The target was a transcriptional regulator from Bradyrhizobium, or possibly one domain of it. Its site was a mostly helical surface, where methionines and other hydrophobic side chains lay among several glutamates.

Target sequence: MLAQRLSRNLTDEERMIAYIEAAGASGIAAYEIANKGKIARDRVAVIGEMFENMGMIRSALVRTSDRGRKGTRYFMSKYGEPMIGEGGRLIPA

The starting design was an 83-residue helical minibinder: MSRAEEIVRFLRSLAKLFGGKSPELQAAIDDAIQNFSEKASRRELRRFLRLIRKRARRRSGSRSRRRVLRLFRLWERNVLARR

Structure prediction before any mutation:
Amino acid sequence: MLAQRLSRNLTDEERMIAYIEAAGASGIAAYEIANKGKIARDRVAVIGEMFENMGMIRSALVRTSDRGRKGTRYFMSKYGEPMIGEGGRLIPA
Amino acid sequence: MSRAEEIVRFLRSLAKLFGGKSPELQAAIDDAIQNFSEKASRRELRRFLRLIRKRARRRSGSRSRRRVLRLFRLWERNVLARR
């Protein structure tokens, strides 16, 4: 009940930046944000582009498993440019 | 990146978002970019935000004004404050 009310007071942008902040240096995938925030995938992409254009976040195409496809992942800019290995996997900082 | 470059980047992103949707907001953003580029101070950014509040109030269209102010708060916290 209380958590539902708090969610109603935050915009998609506010929730999305909070998810990216909480993810730390590992970042968070666009689909994870969409699922977690109940935000349409195309709206996550629009907000992500806006945040990146403003310098708040960085994005990269990252593979999360050996068999998975690459998906967009977002990182707070304070962690610098994310490093991606030959396999498309995130190189830990 | 210098603080001045970060502020211009923010203002240009606002122009991209609001260009064509509100000519009045577009003009205010363009003026702010020019004024900030001449003086390169956070005081000029704050003057811009004050003008945005004033102009949006006159047009009864507070939605765009609120969105600009929310975006500024998020940007300031995450870029200028270096979180």
């Amino acid at each position: 009940m209380l958590a539902q009310r708090l969610s109603r007071n935050l915009t998609d942008e506010e929730r999305m930046i909070a998810y990216i902040e909480a993810a730390g240096a590992s970042g968070i995938a666009a689909y994870e944000i969409a699922n977690k925030g109940k935000i349409a995938r195309d709206r996550v992409a629009v907000i992500g582009e806006m945040f990146e254009n403003m310098g708040m976040i960085r994005s990269a195409l990252v593979r999360t498993s050996d068999r998975g496809r690459k998906g967009t992942r977002y990182f707070m800019s304070k962690y610098g440019e994310p490093m991606i290995g030959e396999g498309g996997r995130l190189i830990p900082a | 990146m210098s603080r001045a470059e970060e502020i211009v980047r923010f203002l240009r992103s606002l122009a991209k978002l609001f260009g064509g949707k509100s000519p009045e907001l577009q003009a205010a953003i363009d003026d702010a970019i020019q004024n900030f580029s001449e003086k390169a101070s956070r005081r000029e950014l704050r003057r811009f935000l004050r003008l945005i509040r004033k102009r949006a109030r006159r047009r009864s269209g507070s939605r765009s004004r609120r969105r600009v102010l929310r975006l500024f708060r998020l940007w300031e916290r995450n870029v200028l404050a270096r979180r």

All structures and binding outcomes here were computed, and none was measured. Each mutant was built on, and compared with, the best design so far, called the working design. Edits always refer to the binder.

For this binder, L71S in helix 4 was predicted to hinder binding. Neither the start nor the mutant could be placed reliably on the target, so no contacts explained the cost of trading leucine for a small polar residue. The start remained the working design.

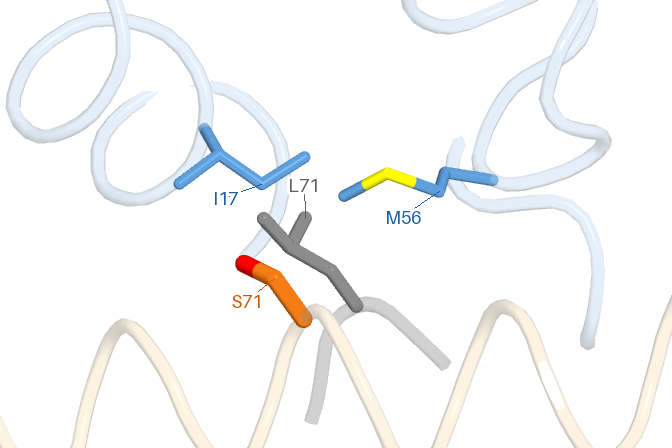
L71S near target I17 and M56, with the old binder laid onto the new pose (old side chain gray, new orange, target residues blue). The close-ups each come from a single predicted structure, whose polar contacts are dashed; the text counts only contacts that most of the models share.

The binder with L17Y in helix 1 was expected to bind far more avidly than the working design. A defined pose emerged, with the tyrosine lying against target E13, V46, I47 and M50 and hydrogen-bonding to E13. An aromatic ring tipped with a hydroxyl plausibly suited this greasy patch with an acidic edge. This became the working design.

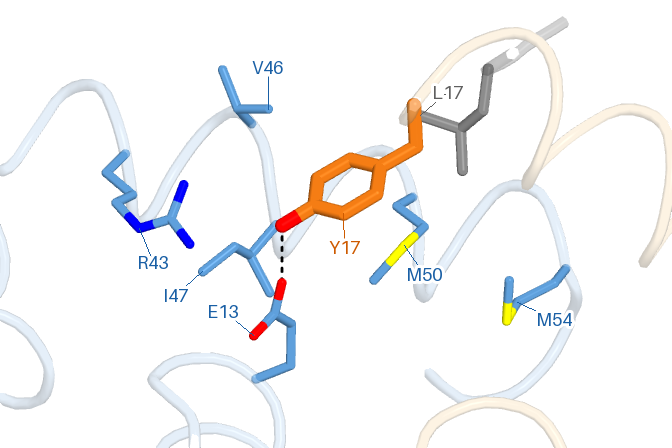
L17Y among target E13, R43, V46, I47, M50 and M54.

The S13A mutant's predicted engagement remained about steady. In helix 1, serine had hydrogen-bonded to the backbone of target M50 and touched target N53 and M54. Alanine kept the latter two contacts, while binder Y17 switched its hydrogen bond from target E13 to E49. The serine's bond seemed dispensable, but the edit was not kept.

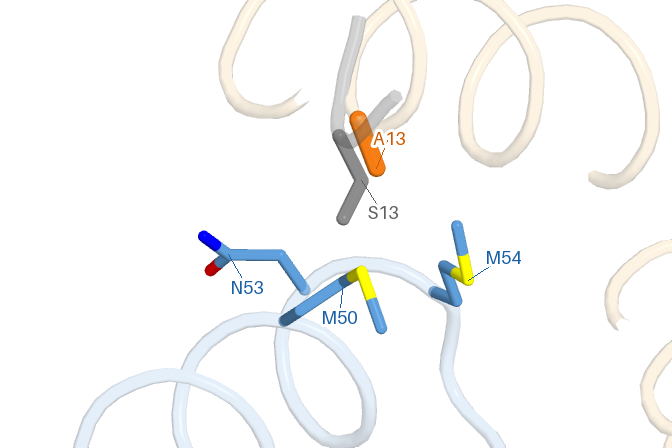
S13A beside target M50, N53 and M54.

Grafting K16P+Y17A+R57E+R82Q onto the working design greatly loosened its modelled grip, and no reliable pose survived. The edits removed binder K16's salt bridge to target E49 and the Y17 ring, and put a helix-disrupting proline into helix 1. Any of these could have contributed.

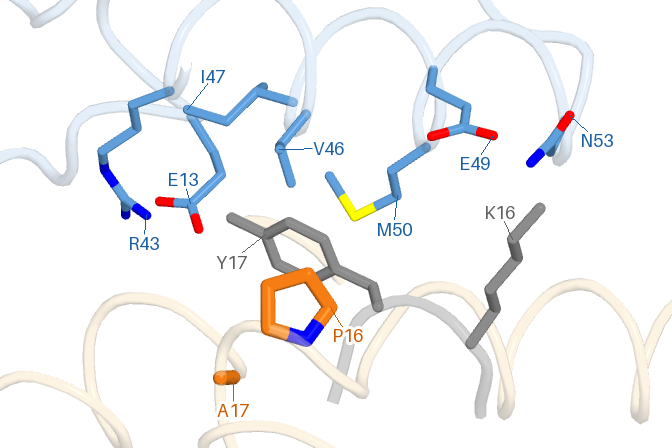
Y17A and K16P laid onto the earlier pose, near target E13, V46, I47, E49 and M50.

My read on the prediction for L14K was a large loss in affinity. This helix 1 leucine had only grazed target M54, yet with lysine the binder had no dependable placement. A charge may have been unwelcome beside that methionine, or may have disturbed the binder's own packing.

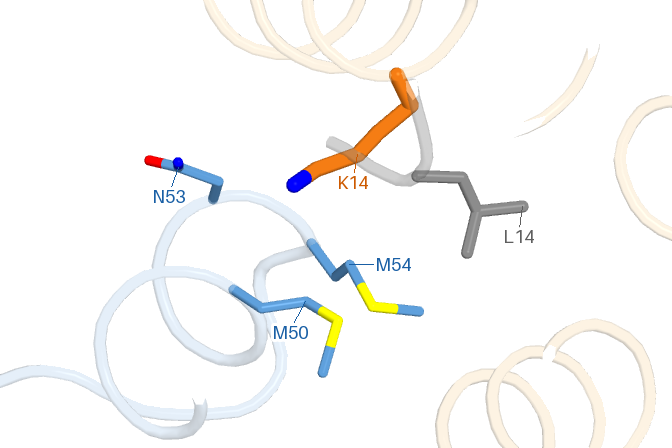
L14K near target M50, N53 and M54.

For this binder, R9I+R67Y+N78S+R82E was predicted to hinder binding severely. Binder R9 had hydrogen-bonded to the backbone of target E52 and N53, and binder R67 had formed a salt bridge with target E13. Neither replacement offered the same chemistry. The pose became uncertain, though no single edit could be blamed.

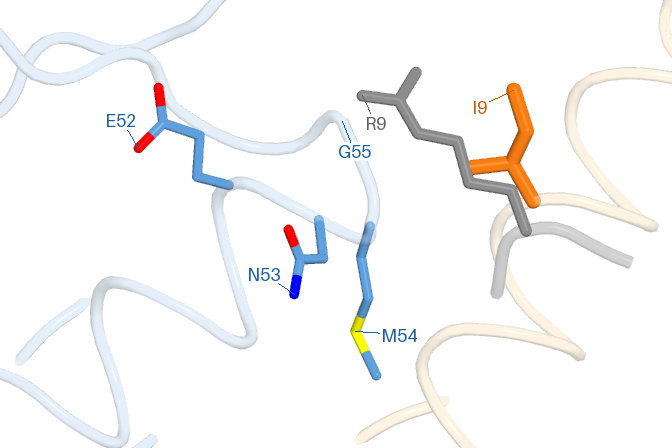
R9I beside target E52, N53, M54 and G55.

The binder with M1E+K21E+E76K+N78F was expected to bind more avidly than the working design. In helix 4, N78 had touched only target M76, whereas phenylalanine spread across target I17, E21, M56 and M76. The other three positions made no lasting target contact. Wider hydrophobic coverage was thus a plausible cause, although N78F was never tested alone. All four edits were carried forward.

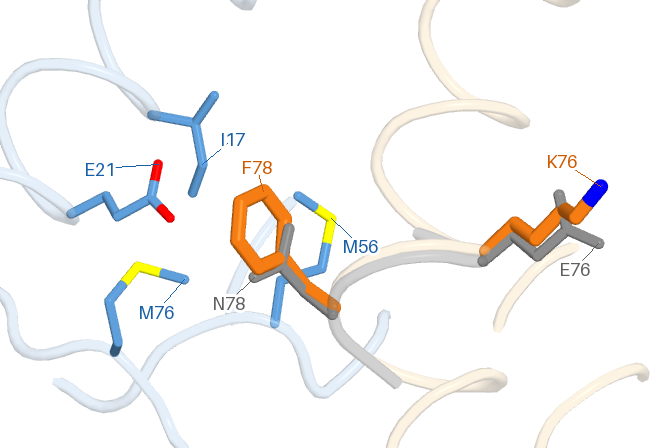
N78F and E76K, with target I17, E21, M56 and M76.

The Y17M mutant's predicted engagement faded. Methionine still met target V46 and M50, but lost target I47 and both the contact and the hydrogen bond with target E13. Binder S13's hydrogen bond also went. A flexible hydrophobic chain apparently did only part of tyrosine's job.

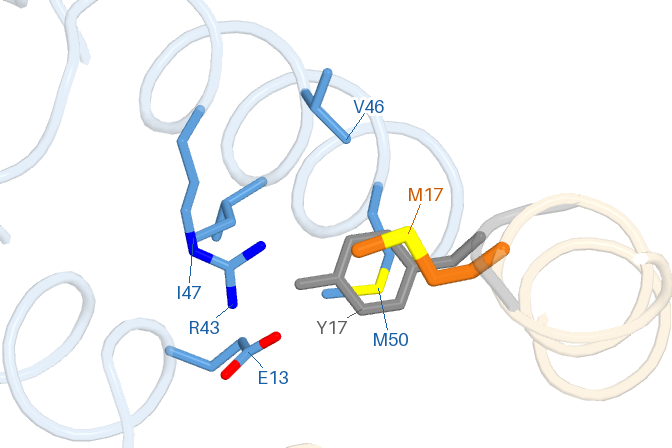
Y17M among target E13, R43, V46, I47 and M50.

Grafting Y17G onto the working design loosened its modelled grip. With no side chain, glycine merely brushed target M50. Binder F18 picked up target M50 and binder L71 reached target F51 and M54, but these contacts seemingly could not replace the ring and its hydroxyl. Tyrosine stayed.

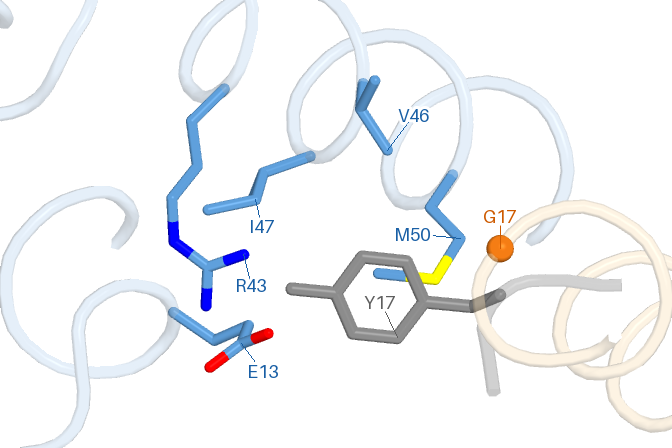
Y17G facing target E13, R43, V46, I47 and M50.

My read on the prediction for S13M was a large loss in affinity. Methionine still touched target N53 and M54 but lacked the bond to the target M50 backbone. Alanine had given up that bond harmlessly, so bulk was the likelier problem. Neighbours changed too: binder R9 lost its bond to target E52, and binder Y17 left target E13.

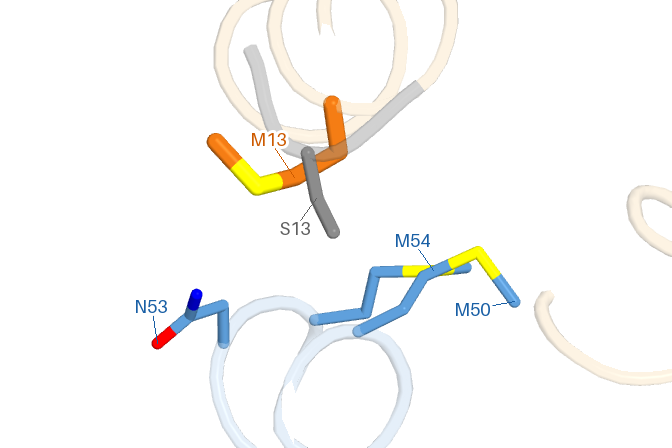
S13M beside target M50, N53 and M54.

For this binder, G61D was predicted to help binding. Neither residue held a steady contact with the target, so the interface did not explain the gain. Aspartate may have stabilized the beginning of helix 4, where a negative charge is often favorable. The edit joined the working design.

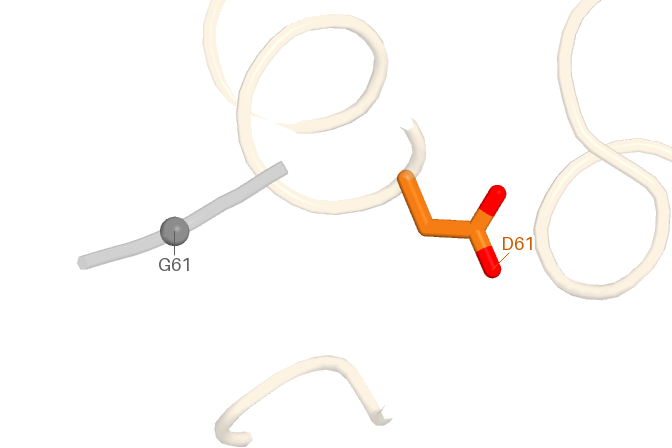
G61D, with the old binder laid onto the new pose and no target residue close enough to draw.

The binder with L45R was expected to bind far less avidly than the working design. This helix 3 position had no stable target contact before or after, and the only contact lost was between binder R70 and target T11. That seemed too little to explain the drop, so perhaps the charge upset the binder's fold.

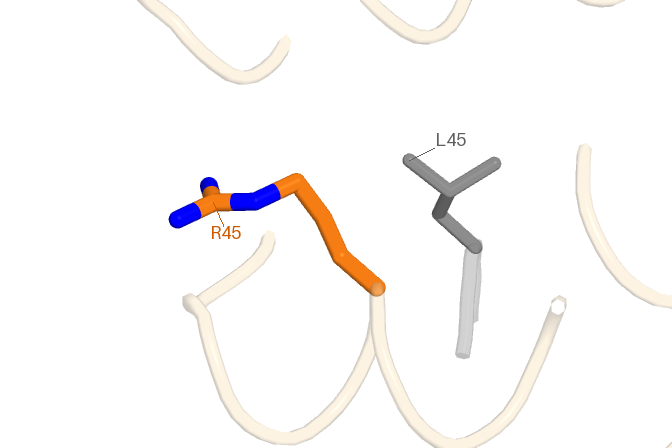
L45R, with no target residue near enough to show.

The R70N+L71Y+R73H+F78S mutant's predicted engagement faded sharply. Asparagine at binder position 70 hydrogen-bonded to target T11 but gave up arginine's salt bridge to target E14. Serine at 78 retained only target M56 from the phenylalanine's patch. Tyrosine at 71 added a hydrogen bond to target E13 and contacts with target F51 and M54. The losses presumably outweighed these additions, though the edits were not separated.

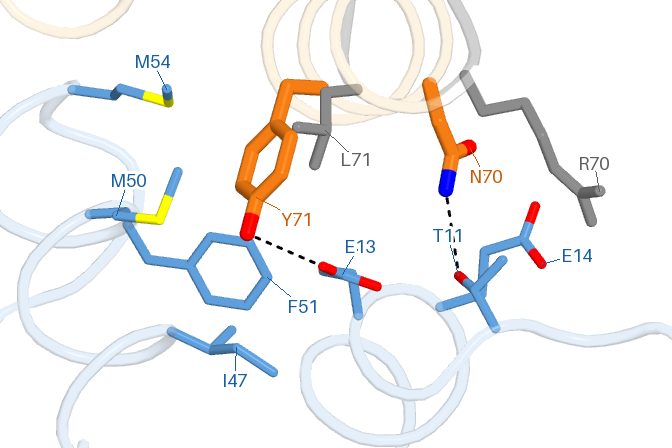
L71Y and R70N near target T11, E13, E14, M50, F51 and M54.

Grafting R9S+S13G+W75V+R82K onto the working design greatly loosened its modelled grip and left its placement unresolved. Binder W75 had rested against target M54 and M56 while hydrogen-bonding to the M54 backbone. Together with binder R9 and S13, it had held one stretch of target backbone, and removing all three side chains may have been too much.

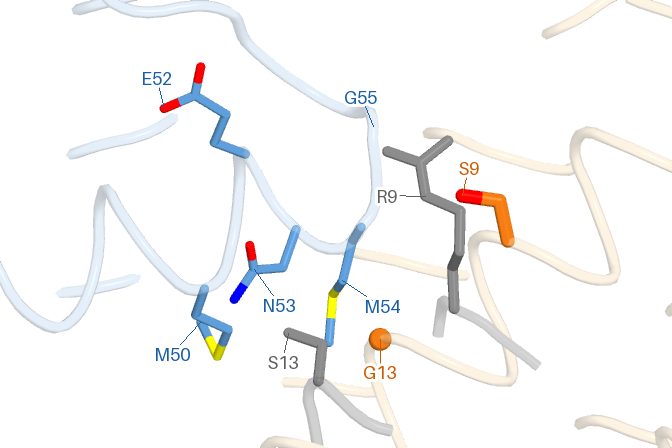
R9S and S13G beside target M50, E52, N53, M54 and G55.

My read on the prediction for R9F+Y17H+L71V+R82Y was a large loss in affinity, with no trustworthy pose. Phenylalanine could not donate binder R9's hydrogen bonds, histidine lacked tyrosine's reach, and valine shortened a side chain that had touched target E13 and M50. Each edit's share remained unknown.

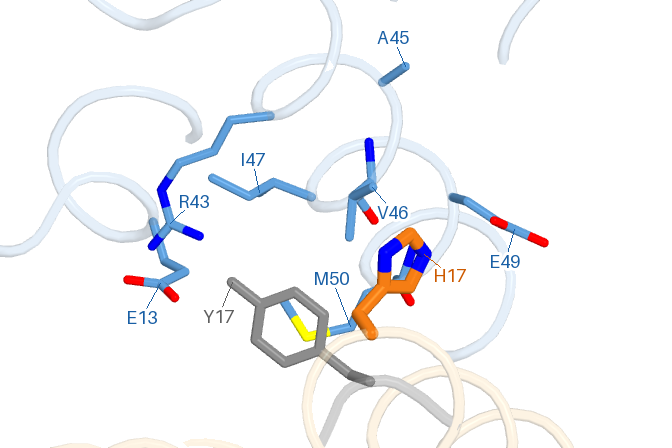
Y17H laid onto the earlier pose, near target E13, V46, I47 and M50.

The binder with I7Y was expected to bind less avidly than the working design. Neither residue at this helix 1 position engaged the target, although binder R70 lost touch with target T11. The contacts explained little, but the larger ring might have crowded the binder's own helices.

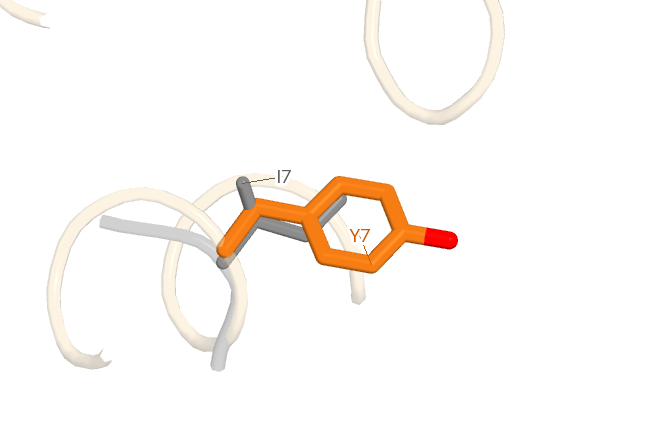
I7Y, with no target residue within drawing range.

The best design overall carried L17Y, M1E+K21E+E76K+N78F and G61D. It was predicted to bind far better than the start, through a confidently modelled interface.

Final sequence: ESRAEEIVRFLRSLAKYFGGESPELQAAIDDAIQNFSEKASRRELRRFLRLIRKRARRRSDSRSRRRVLRLFRLWKRFVLARR

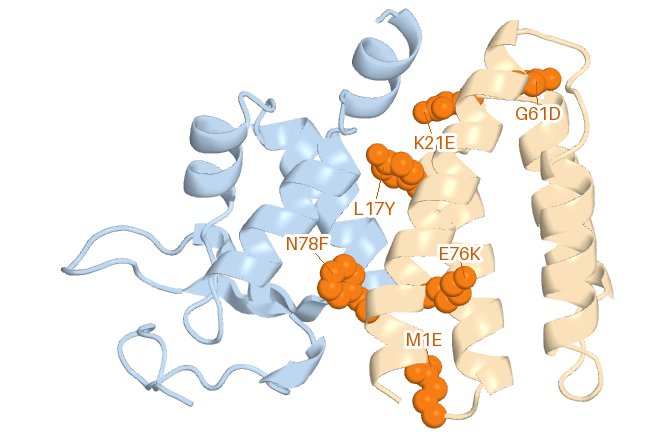
The final complex, with the target pale blue, the binder pale orange and side chains that differ from the start as orange spheres.

The predictions favored a binder that met this target with helices 1 and 4. The clearest preference was tyrosine at binder position 17, covering target V46, I47 and M50 while bonding to target E13. Binder position 13 suited a small residue, serine or alanine. In the final model, hydrophobic binder residues F10, L14, L71, L74, W75, F78 and V79 covered the target's methionines and I17, though support for the aromatics at 75 and 78 came only from combined edits.

Around that center, binder K16, R67, R70 and R77 paired with target E49, E13, E14 and E21 respectively, and binder R9 bonded to the target backbone. These contacts suggested keeping a positive rim, although none was tested alone. Away from the interface, aspartate was favored over glycine at binder position 61. Within the binder, the predictions argued against replacing Y17, adding bulk at 7 or 13, putting positive charge in place of L14 or L45, and swapping L71 for serine.